# Shaping a minibinder for a bacterial Se/S carrier-like protein

The starting design is a 94-residue helical minibinder that rests its fifth helix and the preceding loop against a bacterial protein, the putative Se/S carrier protein-like domain-containing protein. All structures and binding effects described here are computed, not measured.

Target sequence: MKCVFIFESIHRVMKAEKLLKGKGIKIDLVPVPREISSDCGVAIELSTDSEKEACLLLGENKVSILECYARGPEGRFEKKVEIKI

Starting binder: SERRRRLFRRAAFYRMMQNRKKYFEEYLRQGSEEYLREVVRNLARELLRNPELTEEEIERLPEASDYEYESDEEAMFFMIALIIMREVAEELLQ

Structure prediction before any mutation:
Amino acid sequence: MKCVFIFESIHRVMKAEKLLKGKGIKIDLVPVPREISSDCGVAIELSTDSEKEACLLLGENKVSILECYARGPEGRFEKKVEIKI
Amino acid sequence: SERRRRLFRRAAFYRMMQNRKKYFEEYLRQGSEEYLREVVRNLARELLRNPELTEEEIERLPEASDYEYESDEEAMFFMIALIIMREVAEELLQ
Repeated sequence: MKCVFIFESIHRVMKAEKLLKGKGIKIDLVPVPREISSDCGVAIELSTDSEKEACLLLGENKVSILECYARGPEGRFEKKVEIKI
Repeated sequence: SERRRRLFRRAAFYRMMQNRKKYFEEYLRQGSEEYLREVVRNLARELLRNPELTEEEIERLPEASDYEYESDEEAMFFMIALIIMREVAEELLQ
């Protein structure tokens, strides 16, 4: 199962990618899904199993995630609420 | 095979960066994702015929996010090109 992090700018995406890769979290750069936005943009896709670790790391480095989506059981994207611990 | 595709994408991105102004300026004139995809496919075929770099040399290349881009527009262009390179690598290295 995958989730997609949406960021407010390409600079945020690039910083997030570098941080997540540096921590060994597997990610892919992907186009923002059309179900979410018709505009051209770049987002980060990762395993749902890595979501909490990724959110914590990005939060610690002050990289805000604008939105997080996950592909539901039926293959549709569902907006998720970020969980902070 | 995942490793092959990763190294291929890195080498392809490096090859494009050798002529970054040319590719970015051509994209600004064309403005089409279909055009960019064909450019990447041609570059990929050229890379497969004439690799230029060893696997060790490719492993030492900067990541796409480590380069300094002159504008947000240029950064966005190259990140999109990288996504297309992943797609093209899956097509050509199956």

Along helix 5, the binder's Asp72, Ala75, Met76 and Met79 gather around target Ile10, and Met79 also reaches target Met14. Binder Ile80 lies against target Cys40, Ile83 covers target Leu29, Val30, Pro31 and Val42, and Arg86 hydrogen-bonds to the backbone of target Leu29. In the binder's loop, Tyr69 touches target Met14, while Glu63 and Asp66 form salt bridges with target Lys21 and Lys18, respectively.

Each design mutates the incumbent, the best binder so far. Residues belong to the binder unless labeled as the target's.

## Design 1: R10K+A64F+M79A

The R10K+A64F+M79A mutant is predicted to bind far more avidly than the starting design. Ala64 had no lasting contact, whereas Phe64 lies across target Ile10, Met14 and Leu29. Shortening Met79 withdraws it from target Ile10 and Met14, leaving Ala79 against target Val42. The alanine plausibly makes room for the ring on this hydrophobic patch, although neither mutation is tested alone. Position 10 stays out of contact.

Elsewhere, Arg9 gains a salt bridge to target Asp28, Ser65 hydrogen-bonds to the backbone of target Met14, and Asp66 loses its salt bridge. All three mutations carry forward.

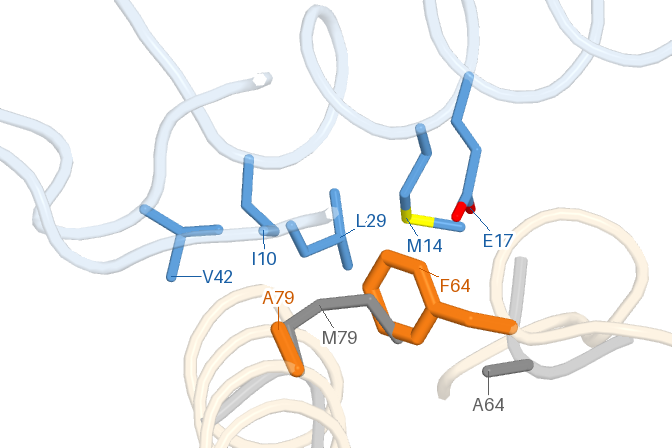
M79A and A64F beside target Ile10, Met14, Glu17, Leu29 and Val42, with old side chains gray, new ones orange and target residues blue. Dashes in these pictures mark polar contacts in a single prediction; the text goes by what most predictions agree on, which may be fewer bonds.

## Design 2: N42E+E63S+A81G

The N42E+E63S+A81G change seems to hurt predicted binding and is dropped. Glu63 paired with target Lys21, which the short, neutral serine only grazes, and Ser65 loses its bond to the target backbone. Positions 42 and 81 make no sustained contact, though glycine could destabilize helix 5.

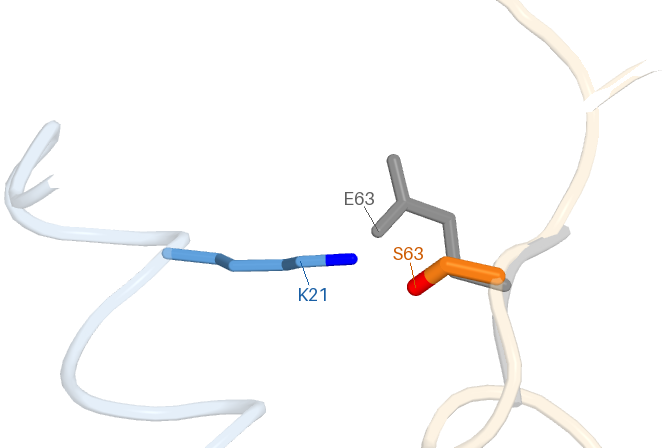
E63S beside target Lys21.

## Design 3: E2I+F64L+R86Y

In predicted binding, E2I+F64L+R86Y makes the binder far inferior to the incumbent, which stays. No reliable pose emerges, so only the old contacts offer clues. Leucine offers less surface than Phe64, and tyrosine cannot keep the salt bridges that the incumbent's Arg86 makes with target Asp28 and Glu45. Glu2 had no regular partner.

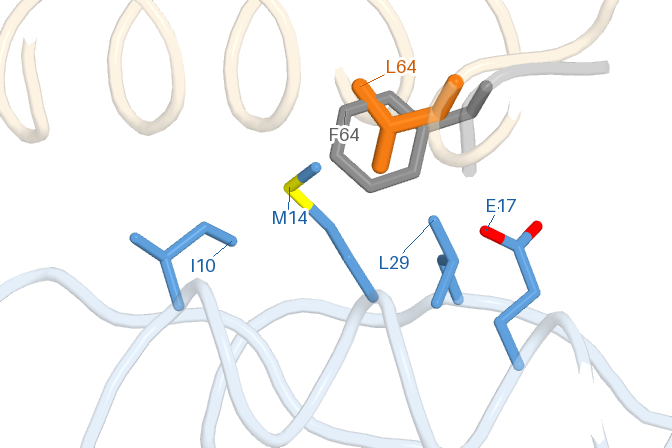
F64L with target Ile10, Met14, Glu17 and Leu29.

## Design 4: F64R+Y69V+D72A

Modeled here is F64R+Y69V+D72A, which appears to impair binding severely and is discarded. The binder cannot be placed with confidence. Arginine brings charge to a position that faced hydrophobic residues, valine shortens the side chain that met target Met14, and alanine cannot supply Asp72's hydrogen bond to target His11. Any of these could contribute.

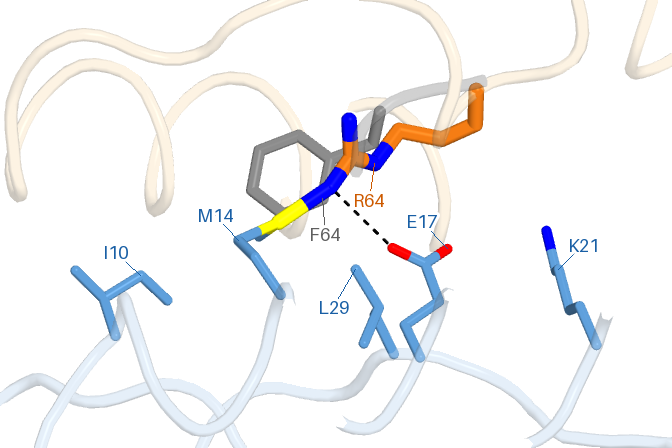
F64R with target Ile10, Met14, Glu17, Lys21 and Leu29.

## Design 5: S65K+R86K

When S65K+R86K enters the binder, predicted affinity falls, and the incumbent stands. Ser65 hydrogen-bonded to target Glu17 and the backbone of target Met14. Lys65 instead lies along target Glu17, Lys18 and Lys21, where the last may repel it. Lys86 keeps the salt bridge to target Asp28 but not to target Glu45, suggesting that arginine's broad guanidinium group spans the acids better. Arg9 also loses its salt bridge.

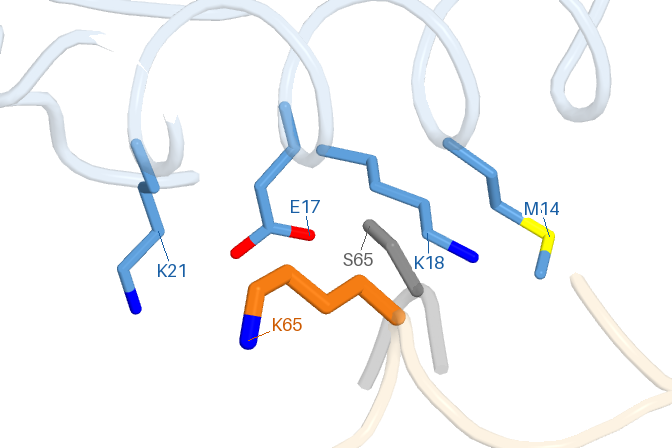
S65K with target Met14, Glu17, Lys18 and Lys21.

## Design 6: T54S+E63S

The T54S+E63S mutant is expected to bind less avidly than the incumbent and is set aside. Ser63 trades the salt bridge with target Lys21 for a hydrogen bond, and position 54 remains out of contact. The cost may lie partly elsewhere, since Ser65 releases the backbone of target Met14 and Arg86 loses its salt bridge to target Asp28.

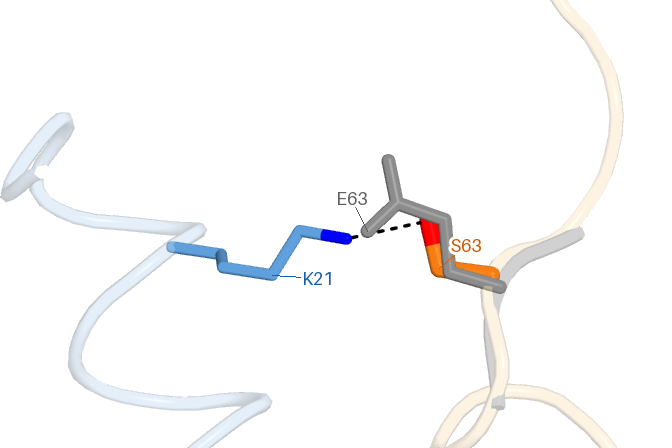
E63S next to target Lys21.

## Design 7: E2W+R9N+D72N

The E2W+R9N+D72N change seems to hurt modeled binding badly and is not kept. No trustworthy complex is obtained. Glu2 was not engaged, but Arg9 paired with target Asp28, and Asp72 met target Ile10 and His11. Asparagine preserves aspartate's size without its charge, so the carboxylate may matter, though the other mutations cloud that inference.

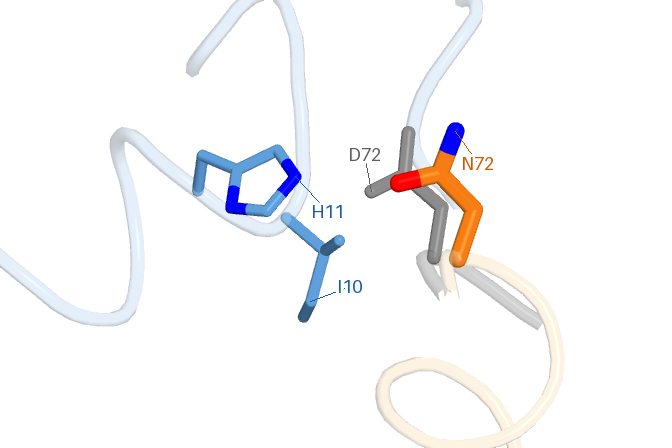
D72N with target Ile10 and His11, the variant superimposed on the earlier design's pose.

## Design 8: D66Y+L82Y+I83L

In computed binding, D66Y+L82Y+I83L leaves the binder far inferior to the incumbent, which remains. Tyr66 and Tyr82 turn glancing contacts into packing against target Lys18 and Leu29, respectively, and Leu83 touches the same residues as Ile83. Ser65 exchanges its bond to target Met14 for a backbone hydrogen bond with target Lys18, while Arg9 loses target Asp28 and Met76 loses target Val42. The new shapes may unsettle their neighbors, but the contacts do not readily explain so large a drop.

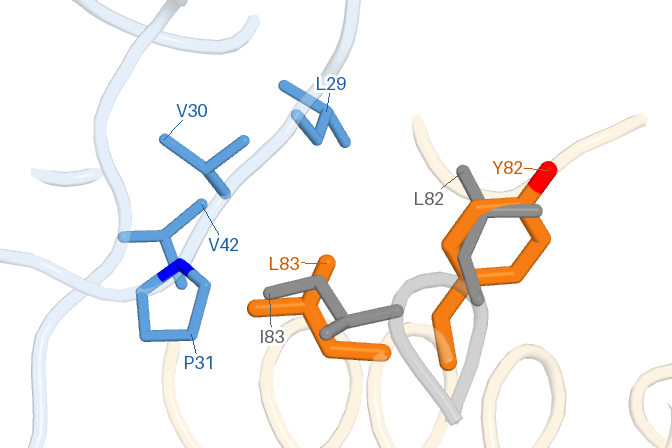
I83L and L82Y with target Leu29, Val30, Pro31 and Val42.

## Design 9: E63S+E87R

This model carries E63S+E87R, which appears to impair binding and is dropped. Ser63 hardly reaches target Lys21, the former salt-bridge partner, and Ser65 again loses its bond to the target backbone. Arg87 brushes target Pro31, which Glu87 did not, but this apparently offers little compensation.

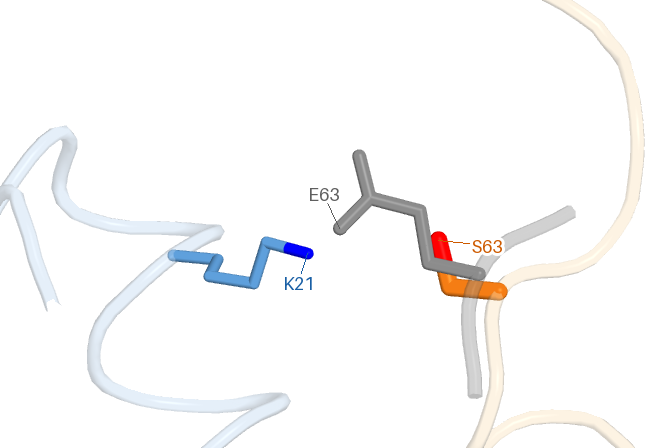
E63S near target Lys21.

## Design 10: F8L+R9Q+L36I

With F8L+R9Q+L36I in the binder, predicted affinity rises, making this the new incumbent. Gln9 gives up the salt bridge to target Asp28, but Arg5 and Arg6 now both pair with that acid, and Arg6 hydrogen-bonds to the backbone of target Ile27. This rearrangement on helix 1 may outweigh the loss of Ser65's bond to target Met14. Positions 8 and 36 have no persistent contacts before or after, and no single mutation can be credited.

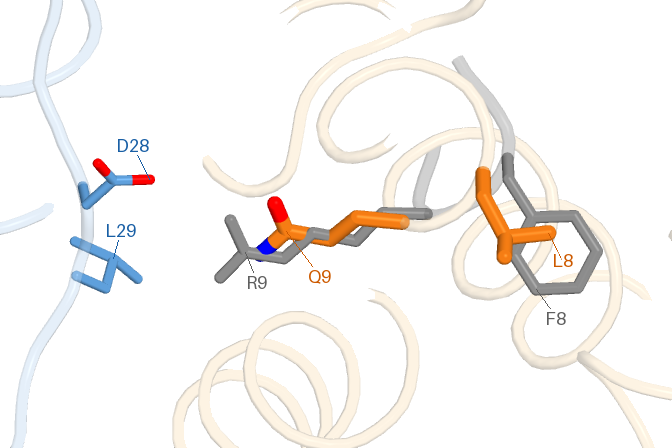
R9Q and F8L with target Asp28 and Leu29.

## Design 11: R5G+D66H

The R5G+D66H mutant is predicted to bind about as well as the incumbent, which is retained. Gly5 forfeits a salt bridge to target Asp28, and His66 rests against target Lys18, with which Asp66 pairs in the incumbent. Glu63 also comes near the like-charged target Glu17. The lost ion pairs seem dispensable, perhaps because water competes for surface charges and target Asp28 has other partners.

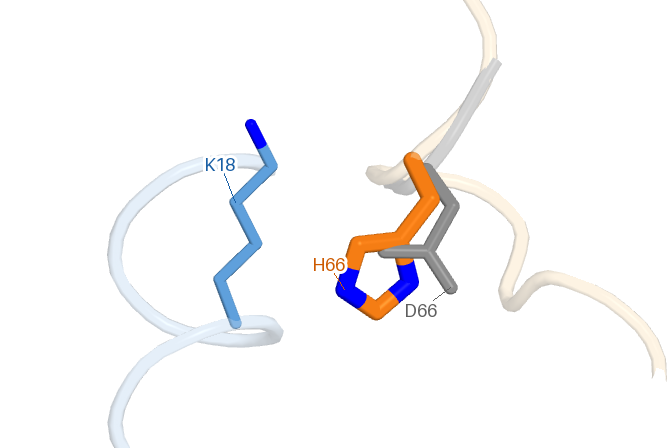
D66H beside target Lys18.

## Design 12: Q9S+D72A+A79M

The Q9S+D72A+A79M change seems to hurt predicted binding greatly and is discarded. Its pose is uncertain. Gln9 had little contact to lose, but Ala72 cannot hydrogen-bond to target His11. Restoring Met79 may also crowd Phe64, which now covers the target residues that methionine originally touched.

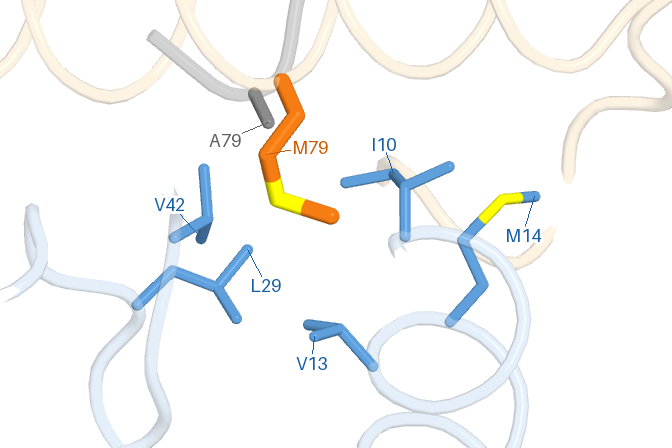
A79M with target Ile10, Val13, Met14, Leu29 and Val42.

## Design 13: E2D+Y69F+R86Y

In expected binding, E2D+Y69F+R86Y makes the binder far inferior to the incumbent and is not adopted. Phe69 still meets target Met14, and Asp2 loses only a faint contact with target Lys26. Tyr86, however, abandons target Asp28 and Glu45 altogether, making it the likeliest cause, though not an isolated one. Arg5's salt bridge, Arg6's bond to target Ile27 and Glu63's packing against target Lys21 also disappear, while Ser65 gains contact with target Lys18.

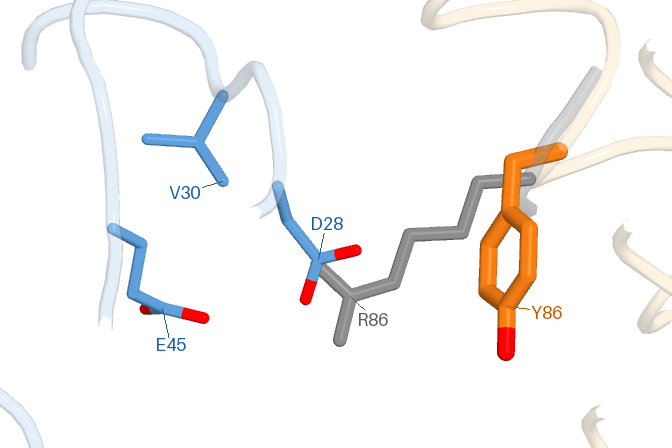
R86Y with target Asp28, Val30 and Glu45.

## Design 14: F64L+D72G

Modeling F64L+D72G suggests severely impaired binding, so the incumbent stays. Its Phe64 spans target Ile10, Met14, Glu17 and Leu29, whereas Leu64 reaches only target Met14. Gly72 skims target Ile10 and His11 without Asp72's hydrogen bond. Both side chains shrink, probably leaving the patch poorly covered. Arg5 and Arg6 also release target Asp28, and new contacts, including a salt bridge from Glu2 to target Lys26, do not appear to compensate.

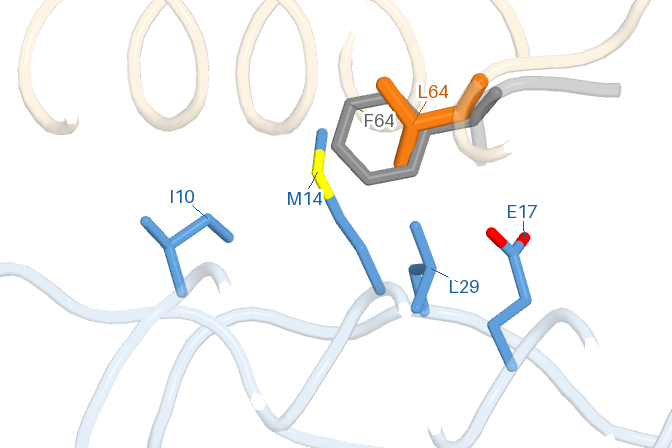
F64L beside target Ile10, Met14, Glu17 and Leu29.

## Design 15: N19E+F64Y+A79Y

When N19E+F64Y+A79Y is introduced, predicted affinity falls sharply, and the mutations are dropped. The binder shifts on the target. Where Ala79 met target Val42, Tyr79 contacts target Met14 and Leu29 and hydrogen-bonds to target Glu17, all former partners of Phe64. Tyr64 disengages, suggesting that the rings compete for one site. Arg5 and Glu63 lose their salt bridges, and position 19 remains uninvolved.

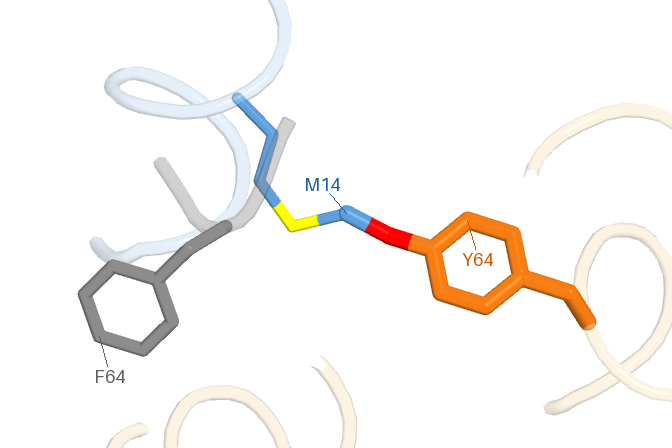
F64Y with target Met14, the old binder superimposed on the new pose.

## Design 16: D72E+A79L+I83M

The D72E+A79L+I83M mutant is expected to bind far less avidly than the incumbent and is set aside. Without a dependable pose, explanations are tentative. Glutamate keeps the charge but may overshoot target His11, leucine adds bulk near target Val42, and flexible methionine replaces the branched isoleucine that covered target Leu29, Val30, Pro31 and Val42.

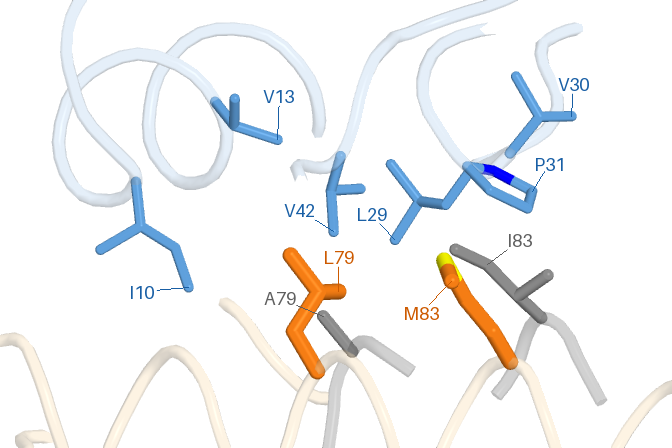
I83M and A79L with target Ile10, Val13, Leu29, Val30, Pro31 and Val42.

## Design 17: R20P+E63S

The R20P+E63S change seems to help predicted binding, and both mutations are kept. Ser63 still lies against target Lys21, with a hydrogen bond replacing the salt bridge. Position 20, in helix 2, has no lasting target contact either way.

These contacts do not explain the gain. E63S accompanied predicted losses in Designs 2, 6 and 9, so serine is not simply preferable. Proline's effect on the binder's backbone, or the background inherited from Design 10, may account for the difference.

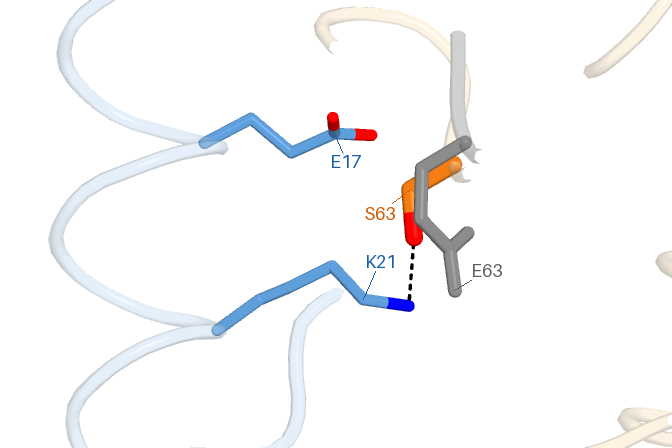
E63S with target Glu17 and Lys21.

## What this target wants from a binder

Design 17 is the best overall, with a confidently modeled interface and predicted binding far better than the start's. It carries F8L+R9Q+R10K+R20P+L36I+E63S+A64F+M79A.

Final binder: SERRRRLLQKAAFYRMMQNPKKYFEEYLRQGSEEYIREVVRNLARELLRNPELTEEEIERLPSFSDYEYESDEEAMFFAIALIIMREVAEELLQ

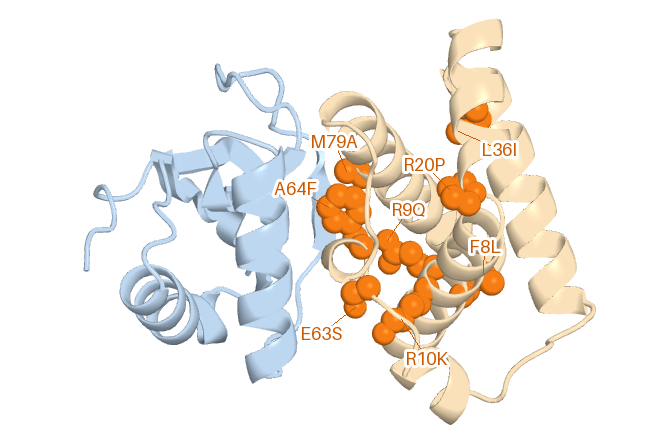
The final complex, with the target pale blue, the binder pale orange and side chains that differ from the start as orange spheres.

Because mutations came in groups, preferences at single positions remain inferences. The predictions chiefly favor phenylalanine at 64, covering target Ile10, Met14 and Leu29, together with a small alanine at 79. Tyr69, Ala75, Met76, Leu82 and Ile83 complete the hydrophobic face.

Around that face, they favor a short acid, Asp72, for target His11, and Arg86 to span target Asp28 and Glu45. A small hydrogen-bonding residue, Ser65, suits target Glu17, and arginine on helix 1 gives target Asp28 further support. The salt bridges from positions 5, 63 and 66 appear negotiable.

The predictions disfavor designs that replace Phe64, Asp72 or Arg86, even conservatively, that enlarge Ala79, that place lysine at 65 beside the target's lysines, or that combine tyrosines at 66 and 82 with leucine at 83.